A nanobody against a HicB-like antitoxin domain

The starting design is a nanobody (VHH) of 114 residues, modelled against a HicB-like antitoxin domain protein from the Patescibacteria group. All structures and changes in binding described here come from computation, not experiment.

Target sequence: MNKKKILNYLIIIEPDERTGTDEPCFSVYCPILGLADSGDTIEEAMANMTELIKFHLESLSKEGEPIPIEKPEKGIIGTLQVPLPKLAKLIPA

Starting design: QVQLQESGGGLVQAGGSLRLSCAASGSISSDDIMGWYRQAPGKQREFVAISGENHISYAGSVKGRFTISRDNAKNTVYLQMNSLEPEDTAVYYCNVKYEGDVYWGQGTQVTVSA

Predicted structure:
């Protein structure tokens, strides 16, 4: 593992459809940087977002703009299982 | 070293269109990442679009309205801006990553009136 300084960014990947054709794809979003990208597979979406983030940070650095970073005390991402209430009305988010 | 020159900015009414051009000097190839950023008064410079090695990306706020394209024979990148909104008012900057370094143009003003 390289011991150089590394930045970590949270990304969100969702199944999606291409604009205009409705072909299946995956969207990827980096909230702290406000960047969006996509790919035909999850792996492609991640690779595309990685290229975008690298270019973005290099561009900000060259211009002397501050680089947003994830906070060190960001907390934990996890999931919980909870009972479905009686008579629940469910809506996809 | 690379020099970039943006052109095509101007004043346009909301709902209108503009096409920006960015001509690059030197030996830029199709593998060199080129992009567009913008900076509104009092705000930090923000990402708009890139033409990467194998893909194109857009900021969420412009997706579907703006289109980046390249003419590699002319070392020129374009930004077609449709359905312009007052919030698109900014100085638009072109950049390129060439031989491990990033070069910026001088910018072109786009003003969208209500």
């Amino acid at each position: 593992m390289n011991k150089k300084k590394i930045l970590n960014y949270l990304i969100i990947i969702e199944p999606d459809e291409r604009t205009g054709t409705d072909e299946p794809c995956f969207s990827v979003y980096c909230p702290i940087l406000g960047l969006a990208d996509s790919g035909d597979t999850i792996e492609e979406a991640m690779a595309n977002m990685t290229e975008l983030i690298k270019f973005h940070l290099e561009s900000l650095s060259k211009e002397g703009e501050p680089i947003p970073i994830e906070k060190p005390e960001k907390g934990i991402i996890g999931t919980l299982q909870v009972p479905l209430p009686k008579l629940a009305k469910l809506i996809p988010a | 070293q690379v020099q970039l020159q943006e052109s095509g900015g101007g004043l346009v009414q909301a709902g209108g269109s503009l096409r920006l051009s960015c001509a690059a000097s030197g030996s830029i190839s199709s593998d060199d990442i080129m992009g567009w950023y913008r900076q509104a008064p009092g705000k930090q410079r923000e990402f708009v679009a890139i033409s990467g090695e194998n893909h194109i990306s857009y900021a969420g706020s412009v997706k579907g309205r703006f289109t980046i394209s390249r003419d590699n024979a002319k070392n020129t990148v374009y930004l077609q801006m449709n359905s312009l909104e007052p919030e698109d008012t900014a100085v638009y900057y072109c950049n390129v990553k060439y031989e491990g370094d990033v070069y910026w143009g001088q910018g072109t003003q786009v003003t969208v009136s209500a």

Residues are numbered sequentially along each chain, without an antibody numbering scheme.

The nanobody lies along a helical stretch of the target and a neighbouring strand. Binder Ile33, Phe47 and Ile50 cover a hydrophobic patch formed by target Leu35, Leu52 and Phe55. In CDR2, binder His55 hydrogen-bonds to target Asp37 and Glu51, and binder Ser57 also bonds to Asp37. Further along, binder Lys97, Asp101 and Arg45 form salt bridges with target Glu58, Lys62 and Glu63, respectively. Each new design is compared with the best so far, called the reference, which at first is the starting design.

1. N54R/H55R/I56N/V102I versus the reference: predicted binding is stronger. Binder Arg55 turns the histidine's hydrogen bonds to target Asp37 and Glu51 into salt bridges and bonds to the backbone of target Asn48. Binder Arg54 reaches target Glu44 and Asn48, where asparagine had no steady partner. Binder Ile102 adds contact with target Phe55, while binder Asn56 gives up a marginal one with Asp37. Positive charge plausibly suits this acidic surface, though the four replacements share the credit. This design becomes the reference.

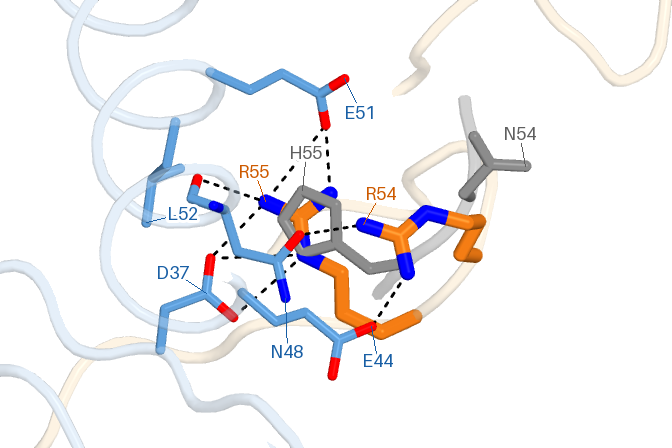
H55R and N54R near target Asp37, Glu44, Asn48 and Glu51, with old side chains gray, new ones orange and target residues blue. Dashes in these pictures mark polar contacts in a single prediction; the text counts only contacts that most of the models share.

2. Modelling I33M/S57R/Y58W/K97M against the target places it far below the reference. No reliable pose emerges, so the new contacts are unknown. Methionine cannot keep the salt bridge from binder Lys97 to target Glu58, and arginine is far bulkier than binder Ser57 beside target Asp37. Either could contribute, as could the other replacements.

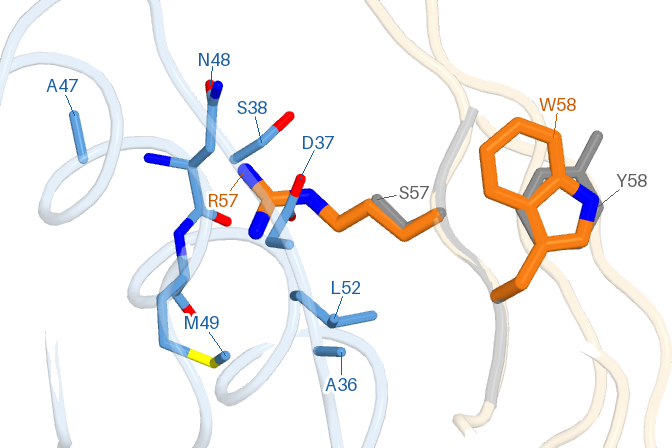
S57R and Y58W laid onto the reference pose, near target Ala36, Asp37 and Leu52.

3. The binder next receives G35T/R54K/S57A/I102V. The predicted outcome is a large decline, again without a dependable pose. In the reference, binder Gly35 just grazes target Phe55, so threonine may crowd it. The other replacements alter contacts with target Glu44, Asp37 and Phe55, and no single cause can be assigned.

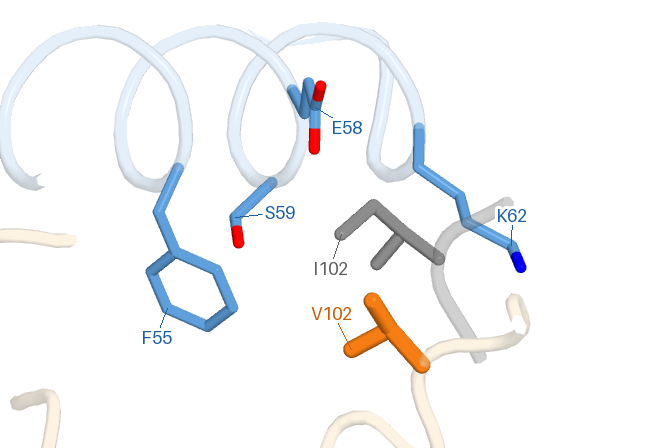
I102V beside target Phe55, Glu58, Ser59 and Lys62.

4. R55K on the binder sends predicted binding far down from the reference. Lysine retains the charge, yet the complex cannot be modelled with confidence. Arginine's broad guanidinium group can donate hydrogen bonds in several directions, and its side chain bridges target Asp37 and Glu51 in the reference. Charge alone appears insufficient here.

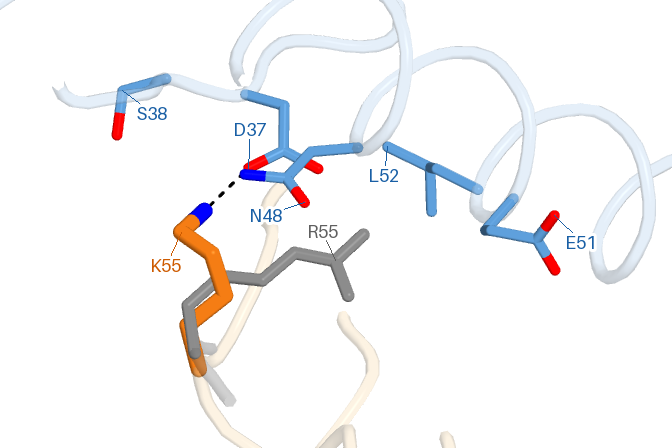
R55K among target Asp37, Asn48 and Glu51.

5. In mutant G35Q/R55F/S57T/I102L, computed binding to the target is greatly diminished. The placement of the binder is uncertain. Phenylalanine cannot form the salt bridges of binder Arg55, and glutamine adds bulk near target Phe55. Both are plausible liabilities, inseparable here from the replacements at binder positions 57 and 102.

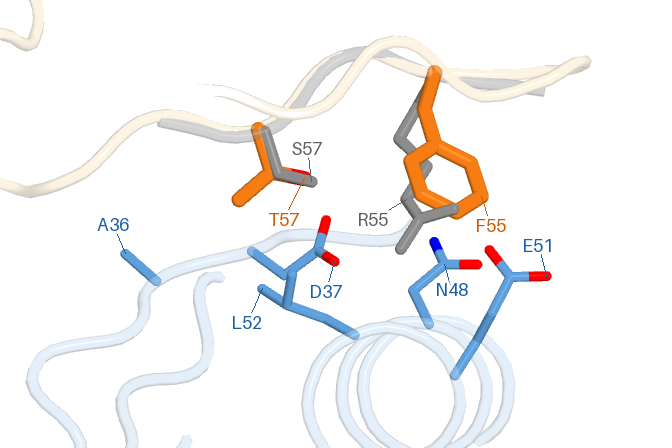
R55F and S57T laid onto the reference pose, near target Asp37, Asn48, Glu51 and Leu52.

6. R54Q/E99G/D101E/I102V is a large predicted loss for binding. Binder Gln54 lacks the arginine's links to target Glu44 and Asn48. Binder Val102 loses target Phe55, although its backbone gains a hydrogen bond to target Lys62. Binder Glu101 keeps the salt bridge to Lys62, and position 99 has no steady contact before or after. The lost contacts may explain part of the decline.

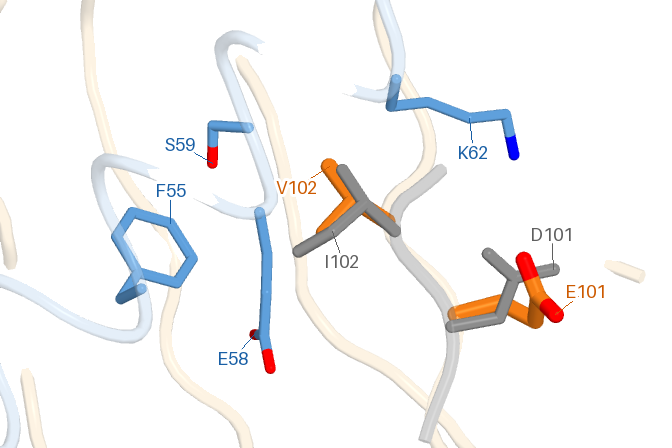
I102V and D101E beside target Phe55, Glu58, Ser59 and Lys62.

7. I50L/S57R/Y58S/K97L versus the reference: predicted binding is much weaker. No trustworthy pose is found. As in design 2, arginine occupies binder position 57 and the salt bridge to target Glu58 is forfeited. Leucine also reshapes binder position 50, which rests on target Leu52 and Phe55. The shared features are suspects, but neither is isolated.

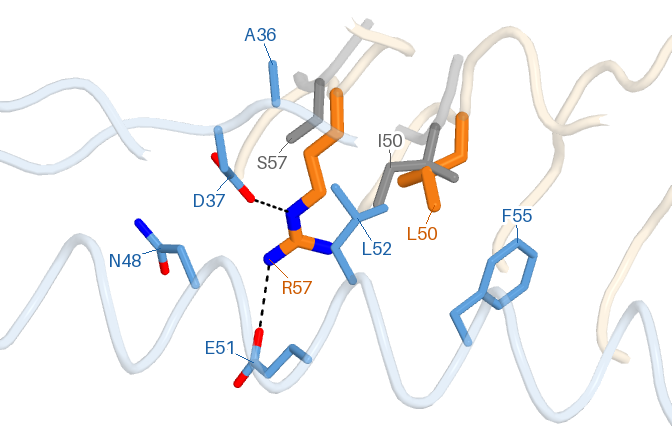
S57R and I50L near target Asp37, Leu52 and Phe55.

8. Computation places R55H/I102V below the reference. Binder His55 hydrogen-bonds to target Asp37 and Asn48, but both salt bridges disappear, and binder Val102 no longer reaches target Phe55. Binder Glu53 and Ser57 regain contacts with target Glu51 and Leu52, apparently too little to compensate. At least one of the two reverted residues therefore seems useful.

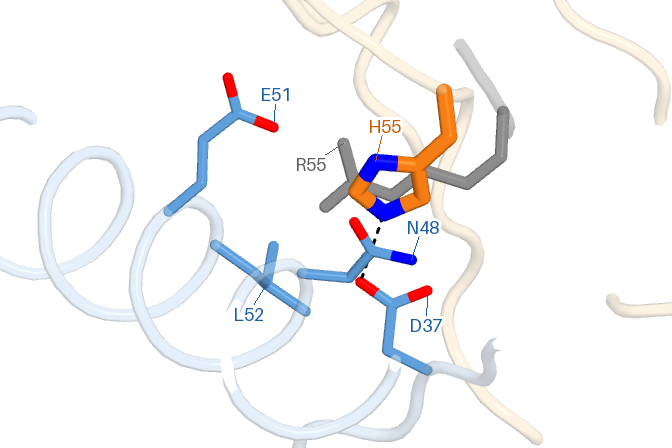
R55H among target Asp37, Asn48, Glu51 and Leu52.

9. A single replacement is made in the binder, S57I. The predicted outcome is a decline. Isoleucine trades the serine's hydrogen bond for packing against target Asp37 and Leu52. Meanwhile binder Phe47 loses contact with Leu52, and binder Arg54 loses its bond to target Asn48, suggesting that the larger side chain disturbs the surrounding fit.

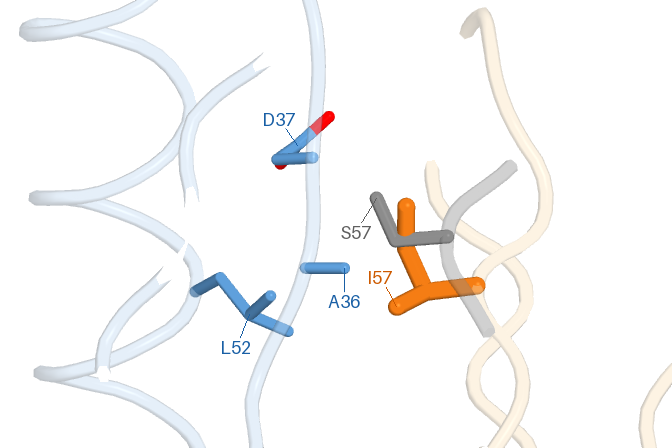
S57I beside target Ala36, Asp37 and Leu52.

10. S57A/Y58I on the binder brings predicted binding up from the reference. Binder Ala57 rests against target Asp37 without the serine's hydrogen bond, so that bond appears dispensable. Binder Ile58, like the tyrosine before it, only brushes target Ala36. The contacts do not explain the gain or show which replacement supplies it. Both carry forward in the new reference.

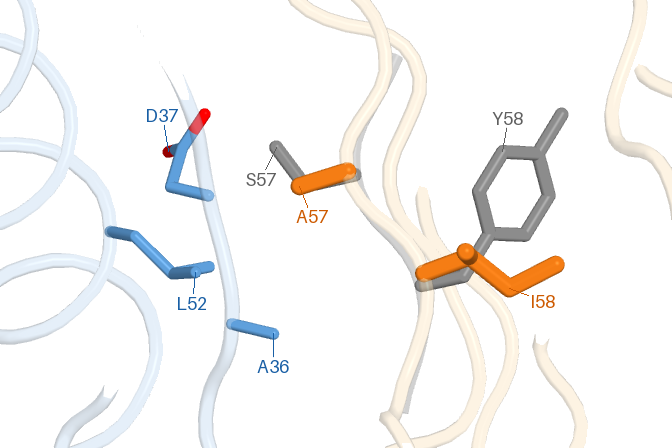
S57A and Y58I beside target Ala36, Asp37 and Leu52.

11. In mutant R55H, computed binding is diminished. Histidine, shorter and mostly uncharged, keeps hydrogen bonds to target Asp37 and Glu51 but loses the salt bridges and the bond to the backbone of target Asn48. Binder Ala57 also loses contact with Asp37. This single replacement isolates a preference for arginine over histidine.

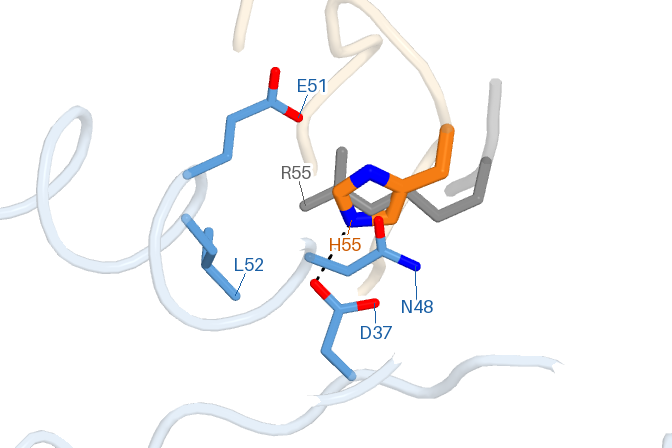
R55H beside target Asp37, Asn48 and Glu51.

12. A57K is a large predicted loss for binding. The model gives no convincing pose, even though lysine might seem a natural partner for target Asp37. Together with the isoleucine result, this suggests that binder position 57 has little room, whatever the charge.

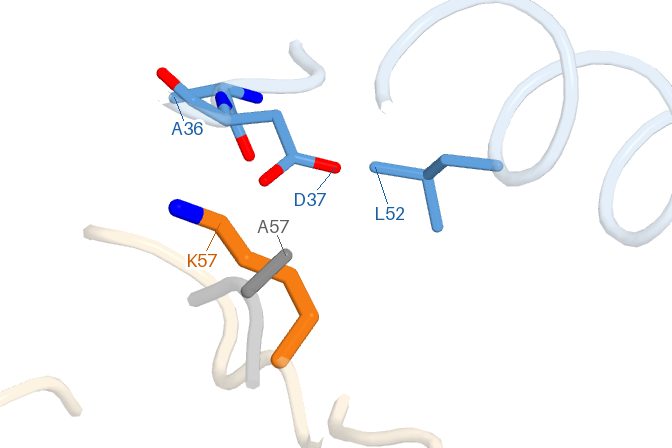
A57K near target Ala36, Asp37 and Leu52.

13. G52A versus the reference: predicted binding is stronger. Glycine has no steady target contact, and the added methyl group only lightly meets target Glu51. Binder Arg55, however, now packs against target Asp37 as well as pairing with its charge. Alanine may steady CDR2 by restricting its backbone. This design becomes the reference.

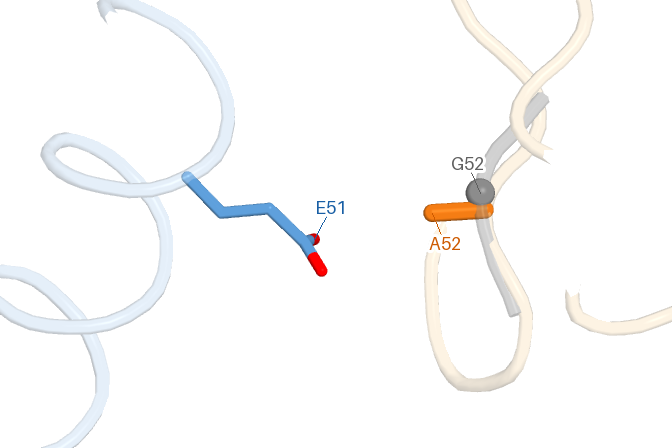
G52A beside target Glu51.

14. Modelling places R55K/N56Y/G100L/D101Y far below the reference. The pose is unresolved. Binder Tyr101 cannot keep the aspartate's salt bridge to target Lys62, while positions 56 and 100, which had little or no contact, gain bulk. R55K alone was severely damaging in design 4 and may suffice to explain this result.

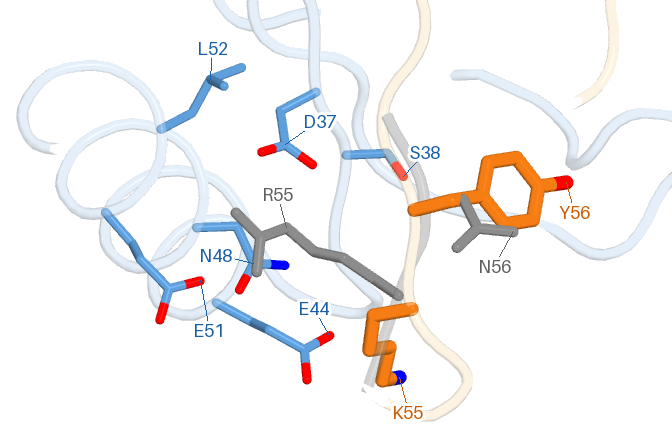
R55K and N56Y laid onto the reference pose, near target Asp37, Glu44, Asn48 and Glu51.

15. Four starting residues return to the binder with R54N/R55H/I58Y/I102V. The predicted outcome is a large decline. Binder His55 bonds to target Asp37 but loses Glu51, and binder Val102 loses target Phe55. Contacts at binder positions 54 and 58 are unchanged. Notably, Arg54 has no steady partner in the present reference, so its earlier salt bridge is not a constant feature.

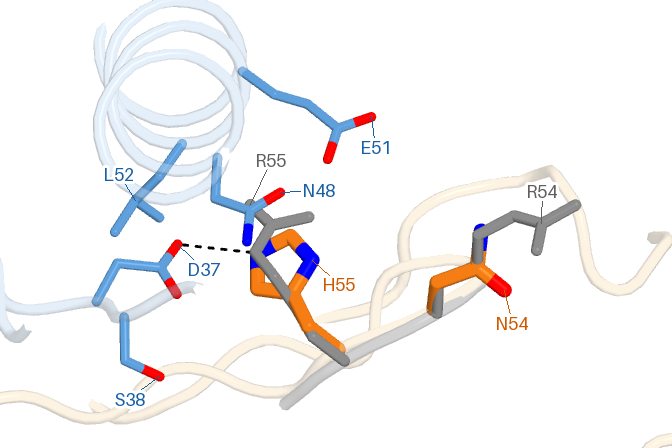
R55H and R54N near target Asp37, Asn48 and Glu51.

16. R55H alone takes predicted binding down from the reference. Binder His55 again bonds to target Asp37 and packs on Asn48, without either salt bridge. The decline is milder than in design 15, implying that the other three reversions together carry a further cost.

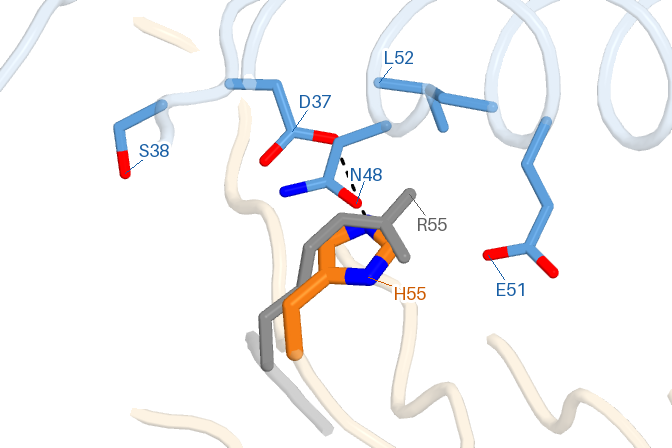
R55H among target Asp37, Ser38, Asn48 and Glu51.

17. In mutant R55G, computed binding is diminished. Glycine makes no steady target contact, but neighbouring binder Arg54 takes over the salt bridge to target Asp37 and the contacts with Asn48. It does not pair with target Glu51. This partial substitution may explain why removing the side chain costs less than lysine did in design 4.

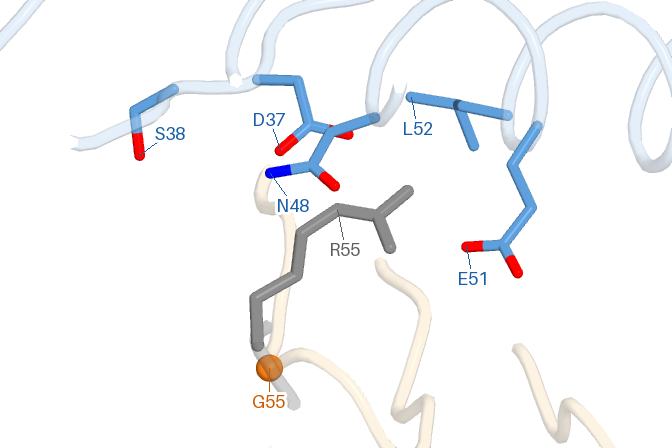
R55G near target Asp37, Asn48 and Glu51.

18. I50S is a large predicted loss for binding. Isoleucine sits firmly against target Leu52 and Phe55, whereas small, polar serine scarcely reaches them. Nearby contacts rearrange, with binder Ala57 shifting from target Asp37 to Leu52 and binder Ile33 losing target Glu51. The likely cost is a poorly covered hydrophobic patch.

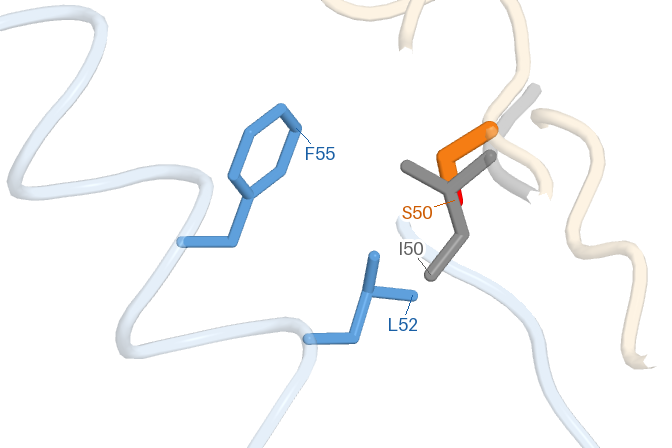
I50S beside target Leu52 and Phe55.

Design 13 is the best overall. It carries G52A/N54R/H55R/I56N/S57A/Y58I/V102I, has a confidently modelled interface, and is predicted to bind far better than the starting design.

Final design: QVQLQESGGGLVQAGGSLRLSCAASGSISSDDIMGWYRQAPGKQREFVAISAERRNAIAGSVKGRFTISRDNAKNTVYLQMNSLEPEDTAVYYCNVKYEGDIYWGQGTQVTVSA

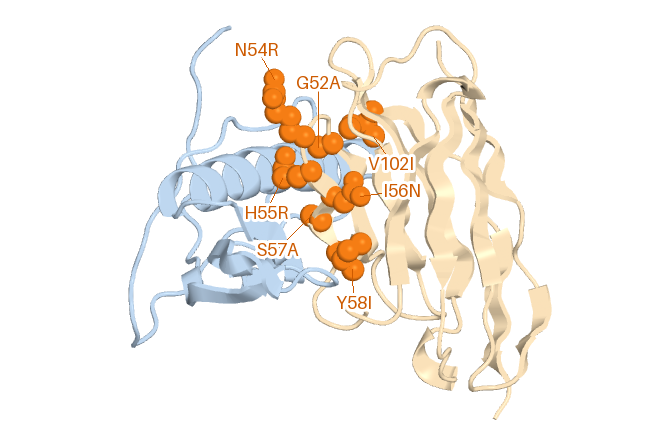
The final complex, with the target pale blue, the binder pale orange and side chains that differ from the start as orange spheres.

Against this target, the predictions favor arginine at binder position 55, spanning target Asp37 and Glu51 and bonding to the backbone of Asn48. They also favor a substantial hydrophobic side chain, here isoleucine, at binder position 50 over target Leu52 and Phe55. Alanine is preferred to glycine at binder position 52, and position 57 suits a small residue such as alanine. Binder Arg54, Asn56, Ile58 and Ile102 belong to the favored combination, though none is tested alone.

The rest of the modelled interface relies on binder Ile33, Phe47 and Trp104 for packing, Tyr37 and Asn95 for hydrogen bonds, and a set of complementary charges. Binder Lys97, Asp101, Arg45 and Lys63 pair with target Glu58, Lys62, Glu63 and Asp16, respectively. The clearest choices to avoid in the binder are lysine, histidine or glycine at position 55, bulky residues at 57, and a small polar residue at 50. Enlarging binder Gly35 or removing the charge at 97 also warrants caution, although that evidence comes only from combined replacements.